The target is a flavin reductase from Micromonospora.

Target sequence: MPKPSPHPDQPRPLAQPGRPAVTTHHPIKPDWTCGGCAGEWPCQTRRRELRAEYDRAPVSLALYLAAQLVDAAQDLAHVPAGHLHYRFLGGTR

Starting binder sequence: PSEEDILAKFLRIFAEKDKGKNHSRMERLLKLIRLYAKEKGIHNEDDLKEGIKLFLKDIVGADDEELEEEIEEAADFLLEKMKKYEEEEQQ

Predicted starting complex, target first:
């Protein structure tokens, strides 16, 4: 039964096609830009990929993004925390 | 000010306290959840799962009954991870 529990460091590959680790739209630290499009991470493309990977699993998606947010808060100390909160979690539902 | 920003408040406080420490992403997330639960008045292990569920509802931005099963599953997972990481720290 390949139904792993939600994991903060990795996308939850529940009922999704098994390609969550194969993306060019990963965060480039410490600036948190997108490796695929050079904009802010998460980028529009990555959000679309994640919504498909976490279809009907908004809690798992939010948990994944919250884990990234914790990392980003340390790298982006100059960005107000409310802005980071919205950037990562404001569109998860 | 909205109570909806409570996560942002603790995110900054946590980032300052964890600055320079060599913790994994999982460890940092779990520690943030404990700080969040403490702020919600949850101080004992028997109620920790309830604190985790409050955190999950906050990051999703919803408290719908249709999410209860997913929240329950995620909380069980996180509680299990907390126990494993904290046992390893005592070793």
């Amino acid at each position: 039964m390949p139904k792993p529990s939600p994991h903060p460091d990795q996308p939850r590959p529940l009922a999704q096609p098994g390609r969550p680790a194969v993306t060019t739209h990963h965060p480039i630290k410490p600036d948190w830009t997108c490796g695929g499009c050079a904009g802010e991470w998460p980028c529009q493309t990555r959000r679309r990929e994640l919504r498909a990977e976490y279809d009907r699993a908004p809690v798992s998606l939010a948990l994944y993004l919250a884990a990234q947010l914790v990392d980003a808060a340390q790298d982006l100390a100059h960005v107000p925390a409310g802005h980071l909160h919205y950037r990562f979690l404001g569109g998860t539902r | 000010p909205s109570e909806e920003d409570i996560l942002a408040k603790f995110l900054r406080i946590f980032a300052e306290k964890d600055k320079g420490k060599n913790h994994s992403r999982m460890e940092r997330l779990l520690k943030l959840i404990r700080l969040y639960a403490k702020e919600k008045g949850i101080h004992n292990e028997d109620d920790l799962k309830e604190g985790i569920k409050l955190f999950l509802k906050d990051i999703v931005g919803a408290d719908d009954e249709e999410l209860e099963e997913e929240i329950e599953e995620a909380a069980d997972f996180l509680l299990e991870k907390m126990k494993k990481y904290e046992e390893e720290e005592q070793q």

All structures and binding outcomes here were computed, and none was measured experimentally.

## Variant 1: M26K and E70F

Together, M26K and E70F were predicted to weaken binding severely, leaving no reliable pose. Binder M26 had made no lasting contact, but E70 had formed a salt bridge with target R12 and hydrogen bonds to the target's V59 and S60 backbone and S60 side chain. Phenylalanine can do neither, making E70F the likelier cause.

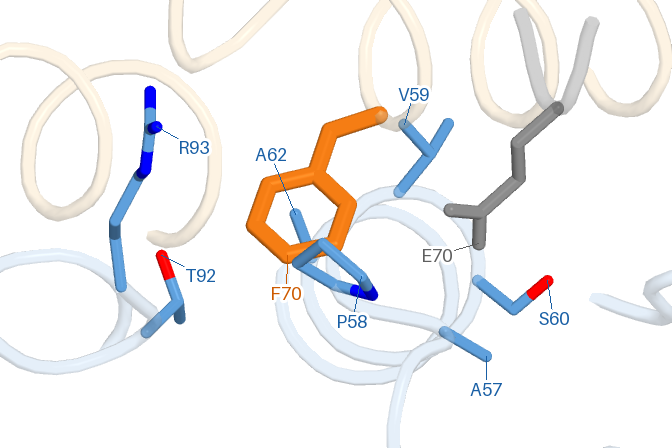
E70F overlaid on the parent pose near target V59 and S60, with the old side chain gray, the new one orange and target residues blue. In every panel, a dashed line is a polar contact in that particular model; the text counts only contacts that most of the models share.

## Variant 2: E66S and E70R

The variant carrying E66S and E70R underperformed in silico. The binder adopted a different pose, in which R70 had no steady partner; position 66 had none before or after. Arginine cannot accept hydrogen bonds as glutamate does, which probably cost the binder its hold on target V59 and S60.

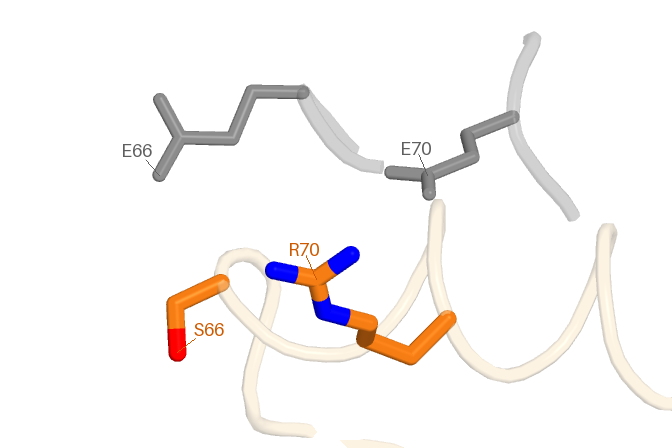
E70R and E66S, with the old binder overlaid on the new pose and no target residue close enough to draw.

## Variant 3: L11Y and E70K

Computed binding fell sharply with L11Y and E70K. In a shifted pose, binder K70 traded the glutamate's network for a hydrogen bond to the backbone of target R56. Binder Y11 kept target L69 but lost V70 and A73. Either substitution could have contributed.

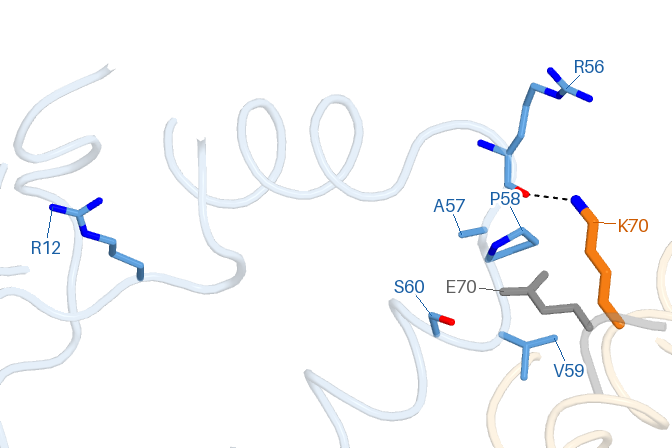
E70K among target R12, R56, V59 and S60.

## Variant 4: L7N and R12L

With L7N and R12L, the modelled interaction got weaker. Binder L7 had rested against target H85, whereas the polar asparagine found no partner. Binder L12 gained nonpolar contacts with target A73 and A81, but the binder's L11 and L29 lost target A73 and A67, respectively. The new packing apparently did not repay the old.

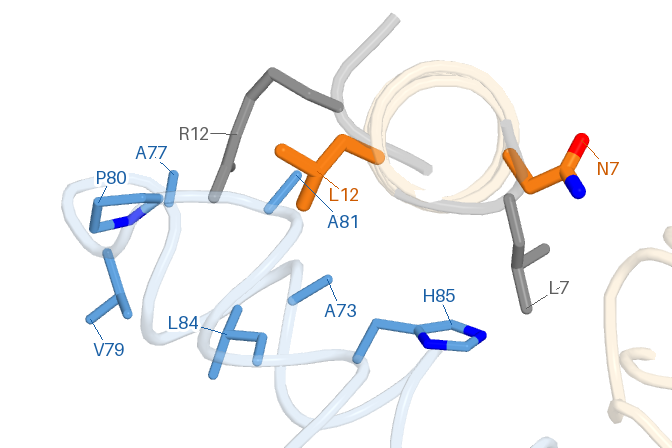
R12L and L7N near target A73, A81 and H85.

## Variant 5: L32K and E70A

L32K with E70A underperformed badly in silico, and the binder could not be placed with confidence. Alanine removed the hydrogen-bonding carboxylate at binder position 70. Lysine put a charge where L32 had only grazed target V70, and may also have disturbed the binder's own packing.

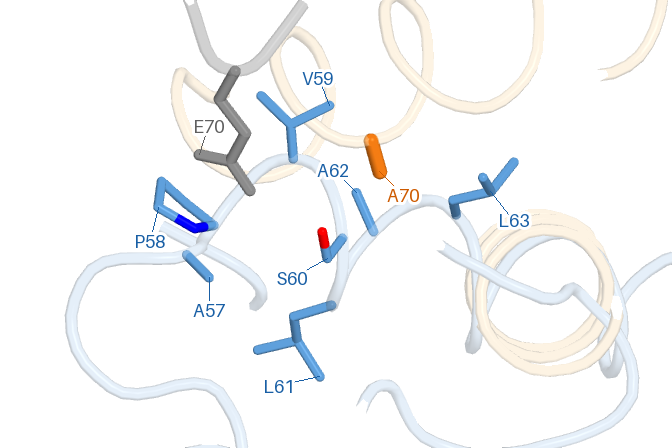
E70A overlaid on the parent pose beside target A57, V59 and S60.

## Variant 6: L29P and E70K

Combining L29P and E70K made the modelled interaction far weaker, with no dependable pose. Binder L29 had lain against target A67, and proline would be expected to distort its helix, helix 2. The E70 carboxylate was also gone, so there were two plausible causes.

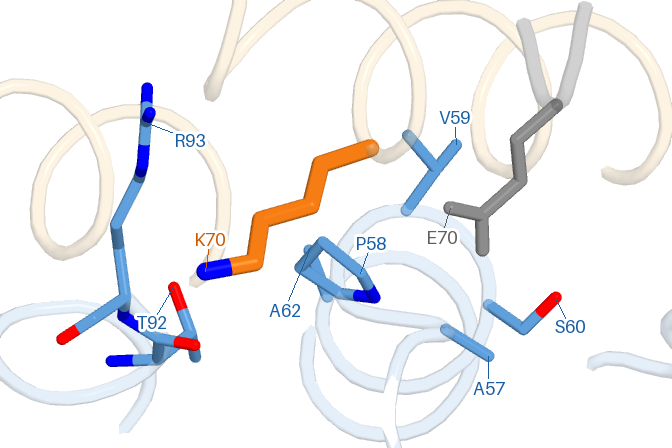
E70K overlaid on the parent pose near target V59 and S60.

## Variant 7: L29R and L67F

A large drop in computed binding followed L29R and L67F. Binder R29 touched target L63 instead of A67, while F67 kept target V59 and added P58. New backbone hydrogen bonds appeared elsewhere, but binder L11 lost target V70 and A73. A long, charged side chain probably suited this nonpolar face poorly.

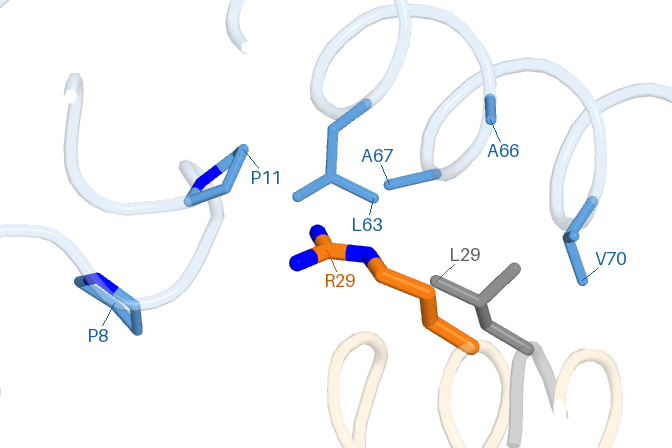
L29R near target L63, A66 and A67.

## Variant 8: E66F and F77L

E66F and F77L left computed binding essentially unchanged. Neither binder position engaged the target steadily before or after, consistent with that indifference. The starting design remained the parent sequence.

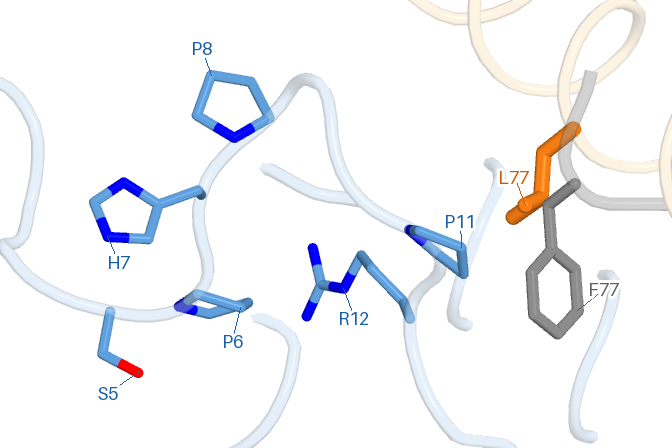
F77L near target P6, P8 and P11.

## Variant 9: D18N and A74R

The D18N and A74R variant outperformed the parent sequence in silico. Binder residue 18 only brushed target Q74 in either form. Binder A74 had scarcely reached target V59, but the longer arginine lay against both V59 and S60. Binder V60 also gained target P58, and the binder's I59 backbone hydrogen-bonded to target T92. The arginine's reach seems the likelier explanation, although it was not tested alone. Both substitutions were carried forward in the new parent sequence.

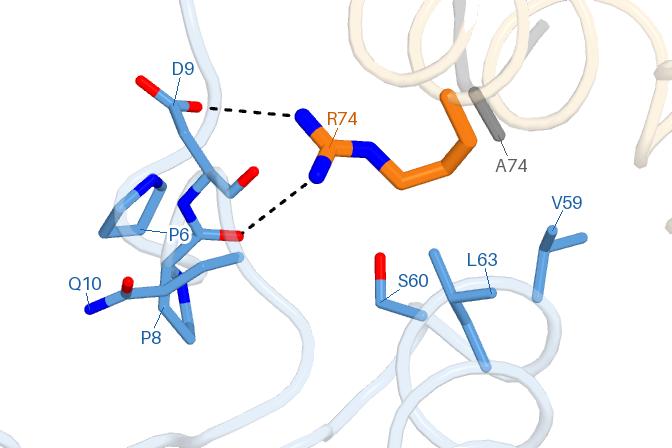
A74R beside target V59, S60 and L63.

## Variant 10: F55L and F77Y

F55L and F77Y were predicted to weaken binding. Binder F55 had lightly touched target L63 and A66, and F77 in this parent sequence met target D9; neither replacement kept those contacts. Binder R28 also lost target V70. Removing an aromatic ring from helix 3 may have subtly altered how the binder's helices sat.

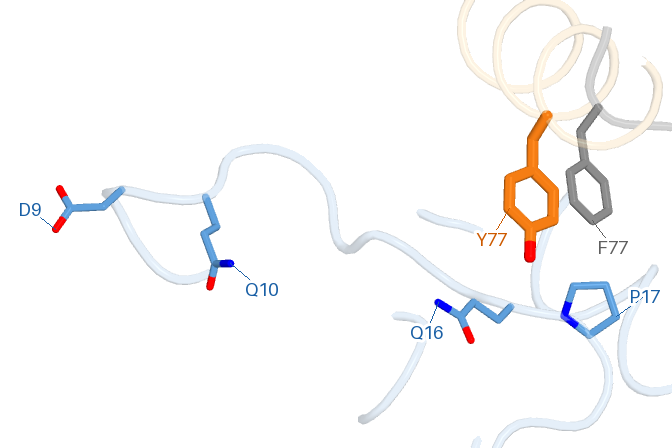
F77Y near target D9 and Q10.

## Variant 11: G20M and R25S

The modelled interaction stayed about the same with G20M and R25S. Binder residue 20 remained marginal to target Q74. Serine replaced binder R25's salt bridge to target D71 with a hydrogen bond and lost target A67, but also removed a positive charge near target K29. These effects may have offset one another. Neither substitution was kept.

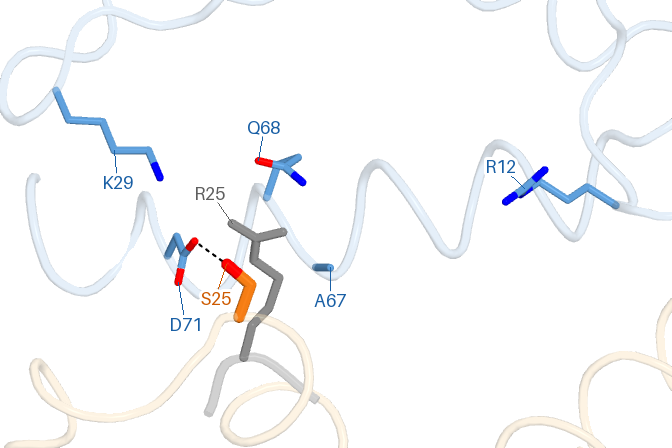
R25S near target K29, A67 and D71.

## Variant 12: K19R and R25H

Computed binding went down with K19R and R25H. Binder R19 lost the lysine's faint contact with target Q74, while H25 hydrogen-bonded to target Q68 and D71. Losing the salt bridge had been tolerated with serine, so the more telling change may have been binder I59 leaving target A62, L63 and L89. The contacts did not reveal why it did so.

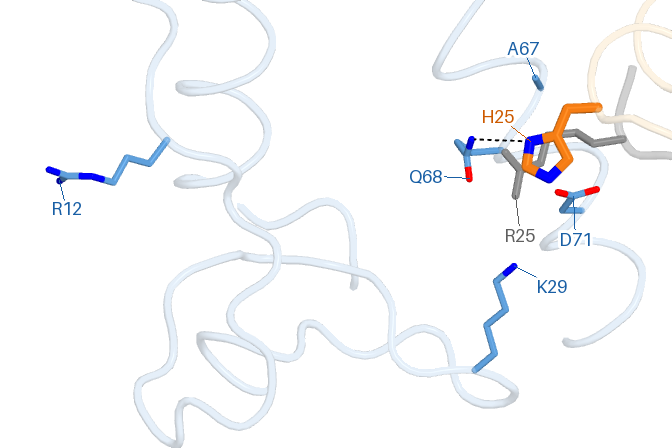
R25H near target Q68 and D71.

## Variant 13: L29I and I59Y

L29I and I59Y together underperformed in silico. The pose shifted, and binder Y59 lay against target H85 and L89, giving up A62, L63 and A66. Binder I29 lost target L63, and binder L7 lost target H85. The branched isoleucine or the tyrosine's hydroxyl may have fitted this largely nonpolar surface poorly.

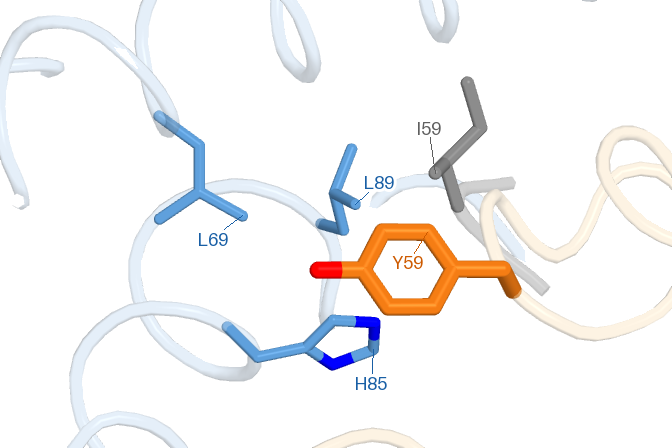
I59Y near target L69, H85 and L89, with the old binder overlaid on the new pose.

## Variant 14: L11E and F77Q

Little changed in computed binding with L11E and F77Q. Binder E11 kept target L69 but lost V70 and A73, and Q77 lost target D9. New hydrogen bonds, from binder R28 to target Q74 and binder R74 to target S60, may have compensated. Neither original side chain appeared essential, and the parent sequence was retained.

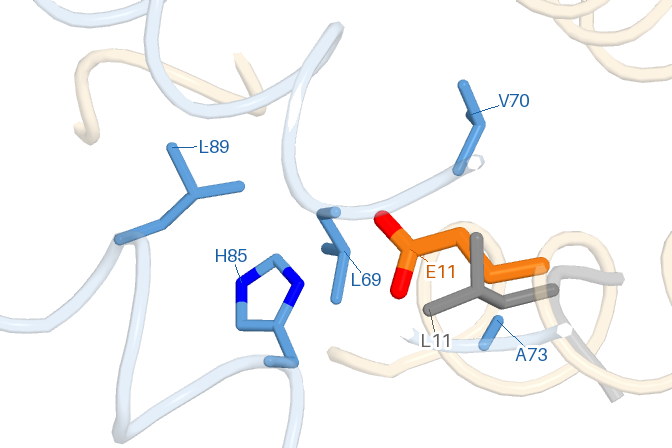
L11E beside target L69, V70 and A73.

## Variant 15: F55D and R74A

F55D and R74A were predicted to weaken binding drastically, and no trustworthy pose emerged. Binder R74 had covered target V59 and S60, but the starting design had docked with alanine there. That cast suspicion on F55D, which put a charge near target L63 and A66 and may have destabilized the binder's core.

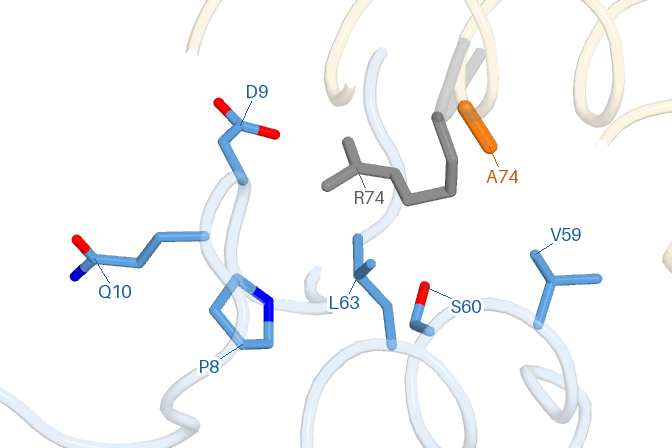
R74A overlaid on the parent pose near target V59, S60 and L63.

## Variant 16: R25K and L32M

The R25K and L32M variant performed on a par with the parent sequence in silico. Binder K25 preserved the salt bridge to target D71 and hydrogen-bonded to Q68, still near target K29. Binder M32 lost only a glancing contact with target V70. Both substitutions were chemically conservative, and neither was carried forward.

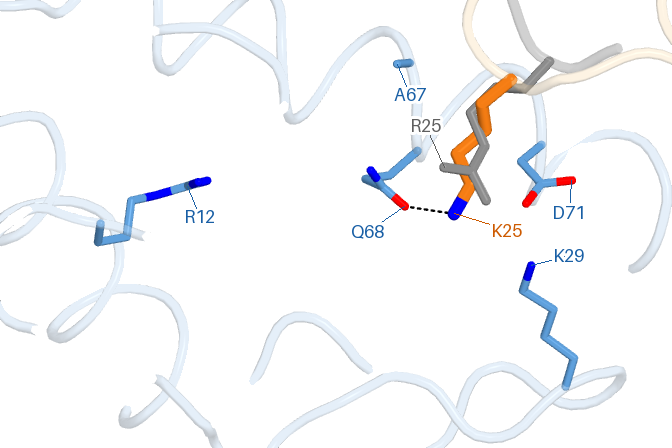
R25K near target K29, Q68 and D71.

## Variant 17: L56I and I59F

L56I and I59F were predicted to strengthen binding. As the pose shifted, binder residue 56 moved from target V59 to L63. Binder F59 gave up target A62, L63 and A66 to nestle against L69, H85 and L89, with backbone hydrogen bonds to target H85 and R93. Binder L7 moved from target H85 to L69 and A81, and binder E4 reached target G82. A ring without tyrosine's hydroxyl may suit this patch, but the two aromatics had been tried with different accompanying substitutions. Both substitutions were kept.

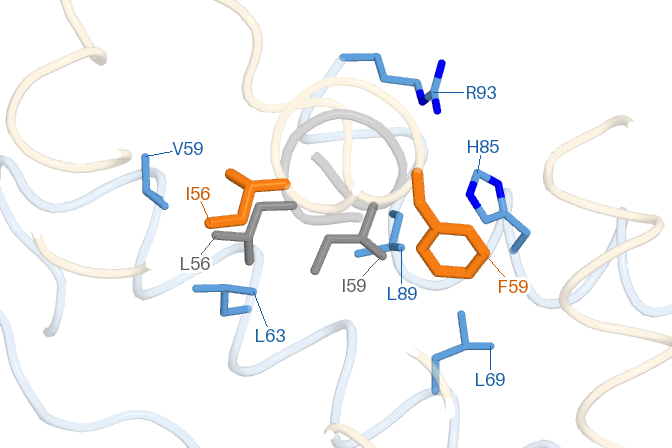
I59F and L56I near target L63, L69, H85 and L89, with the old binder overlaid on the new pose.

## What the target wants from a binder

The best design overall carried D18N, L56I, I59F and A74R. It outperformed the starting design in silico, with a confidently predicted interface.

Final binder sequence: PSEEDILAKFLRIFAEKNKGKNHSRMERLLKLIRLYAKEKGIHNEDDLKEGIKLFIKDFVGADDEELEEEIEERADFLLEKMKKYEEEEQQ

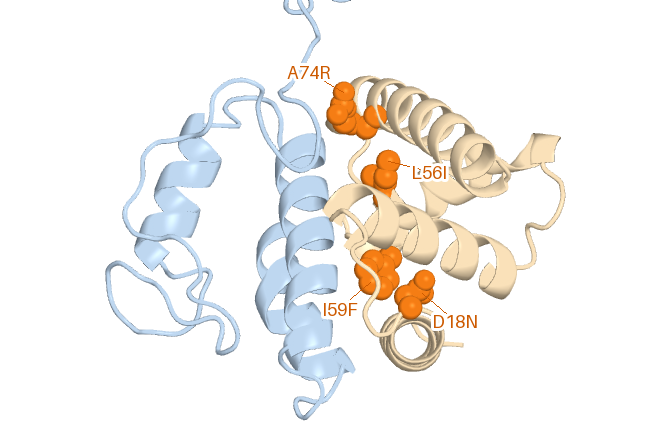
The final complex, with the target pale blue, the binder pale orange and side chains changed from the start as orange spheres.

The predictions favored glutamate at binder position 70, hydrogen-bonded to target V59 and S60. Every variant replacing it lost ground, although each carried a second substitution. Around it, they favored nonpolar L67 and I71 against target V59, and a long arginine at binder position 74 spanning target V59, S60 and L63.

Much of the remaining interface was hydrophobic. The predictions favored binder F59 against target L69, H85 and L89, with binder L7 alongside on L69 and A81. Binder I56 and L78 covered target L63, and binder L29 covered A66 and A67. At the polar edge, binder R25 and R28 paired with target D71, though position 25 also tolerated lysine or serine. Binder positions 11, 66 and 77 accepted some quite different side chains.

The predictions argued against removing the E70 carboxylate, replacing binder L29 with proline, arginine or isoleucine, or giving up binder F55, which may support the fold. All of these came from paired substitutions, so the role of any single one remained an inference.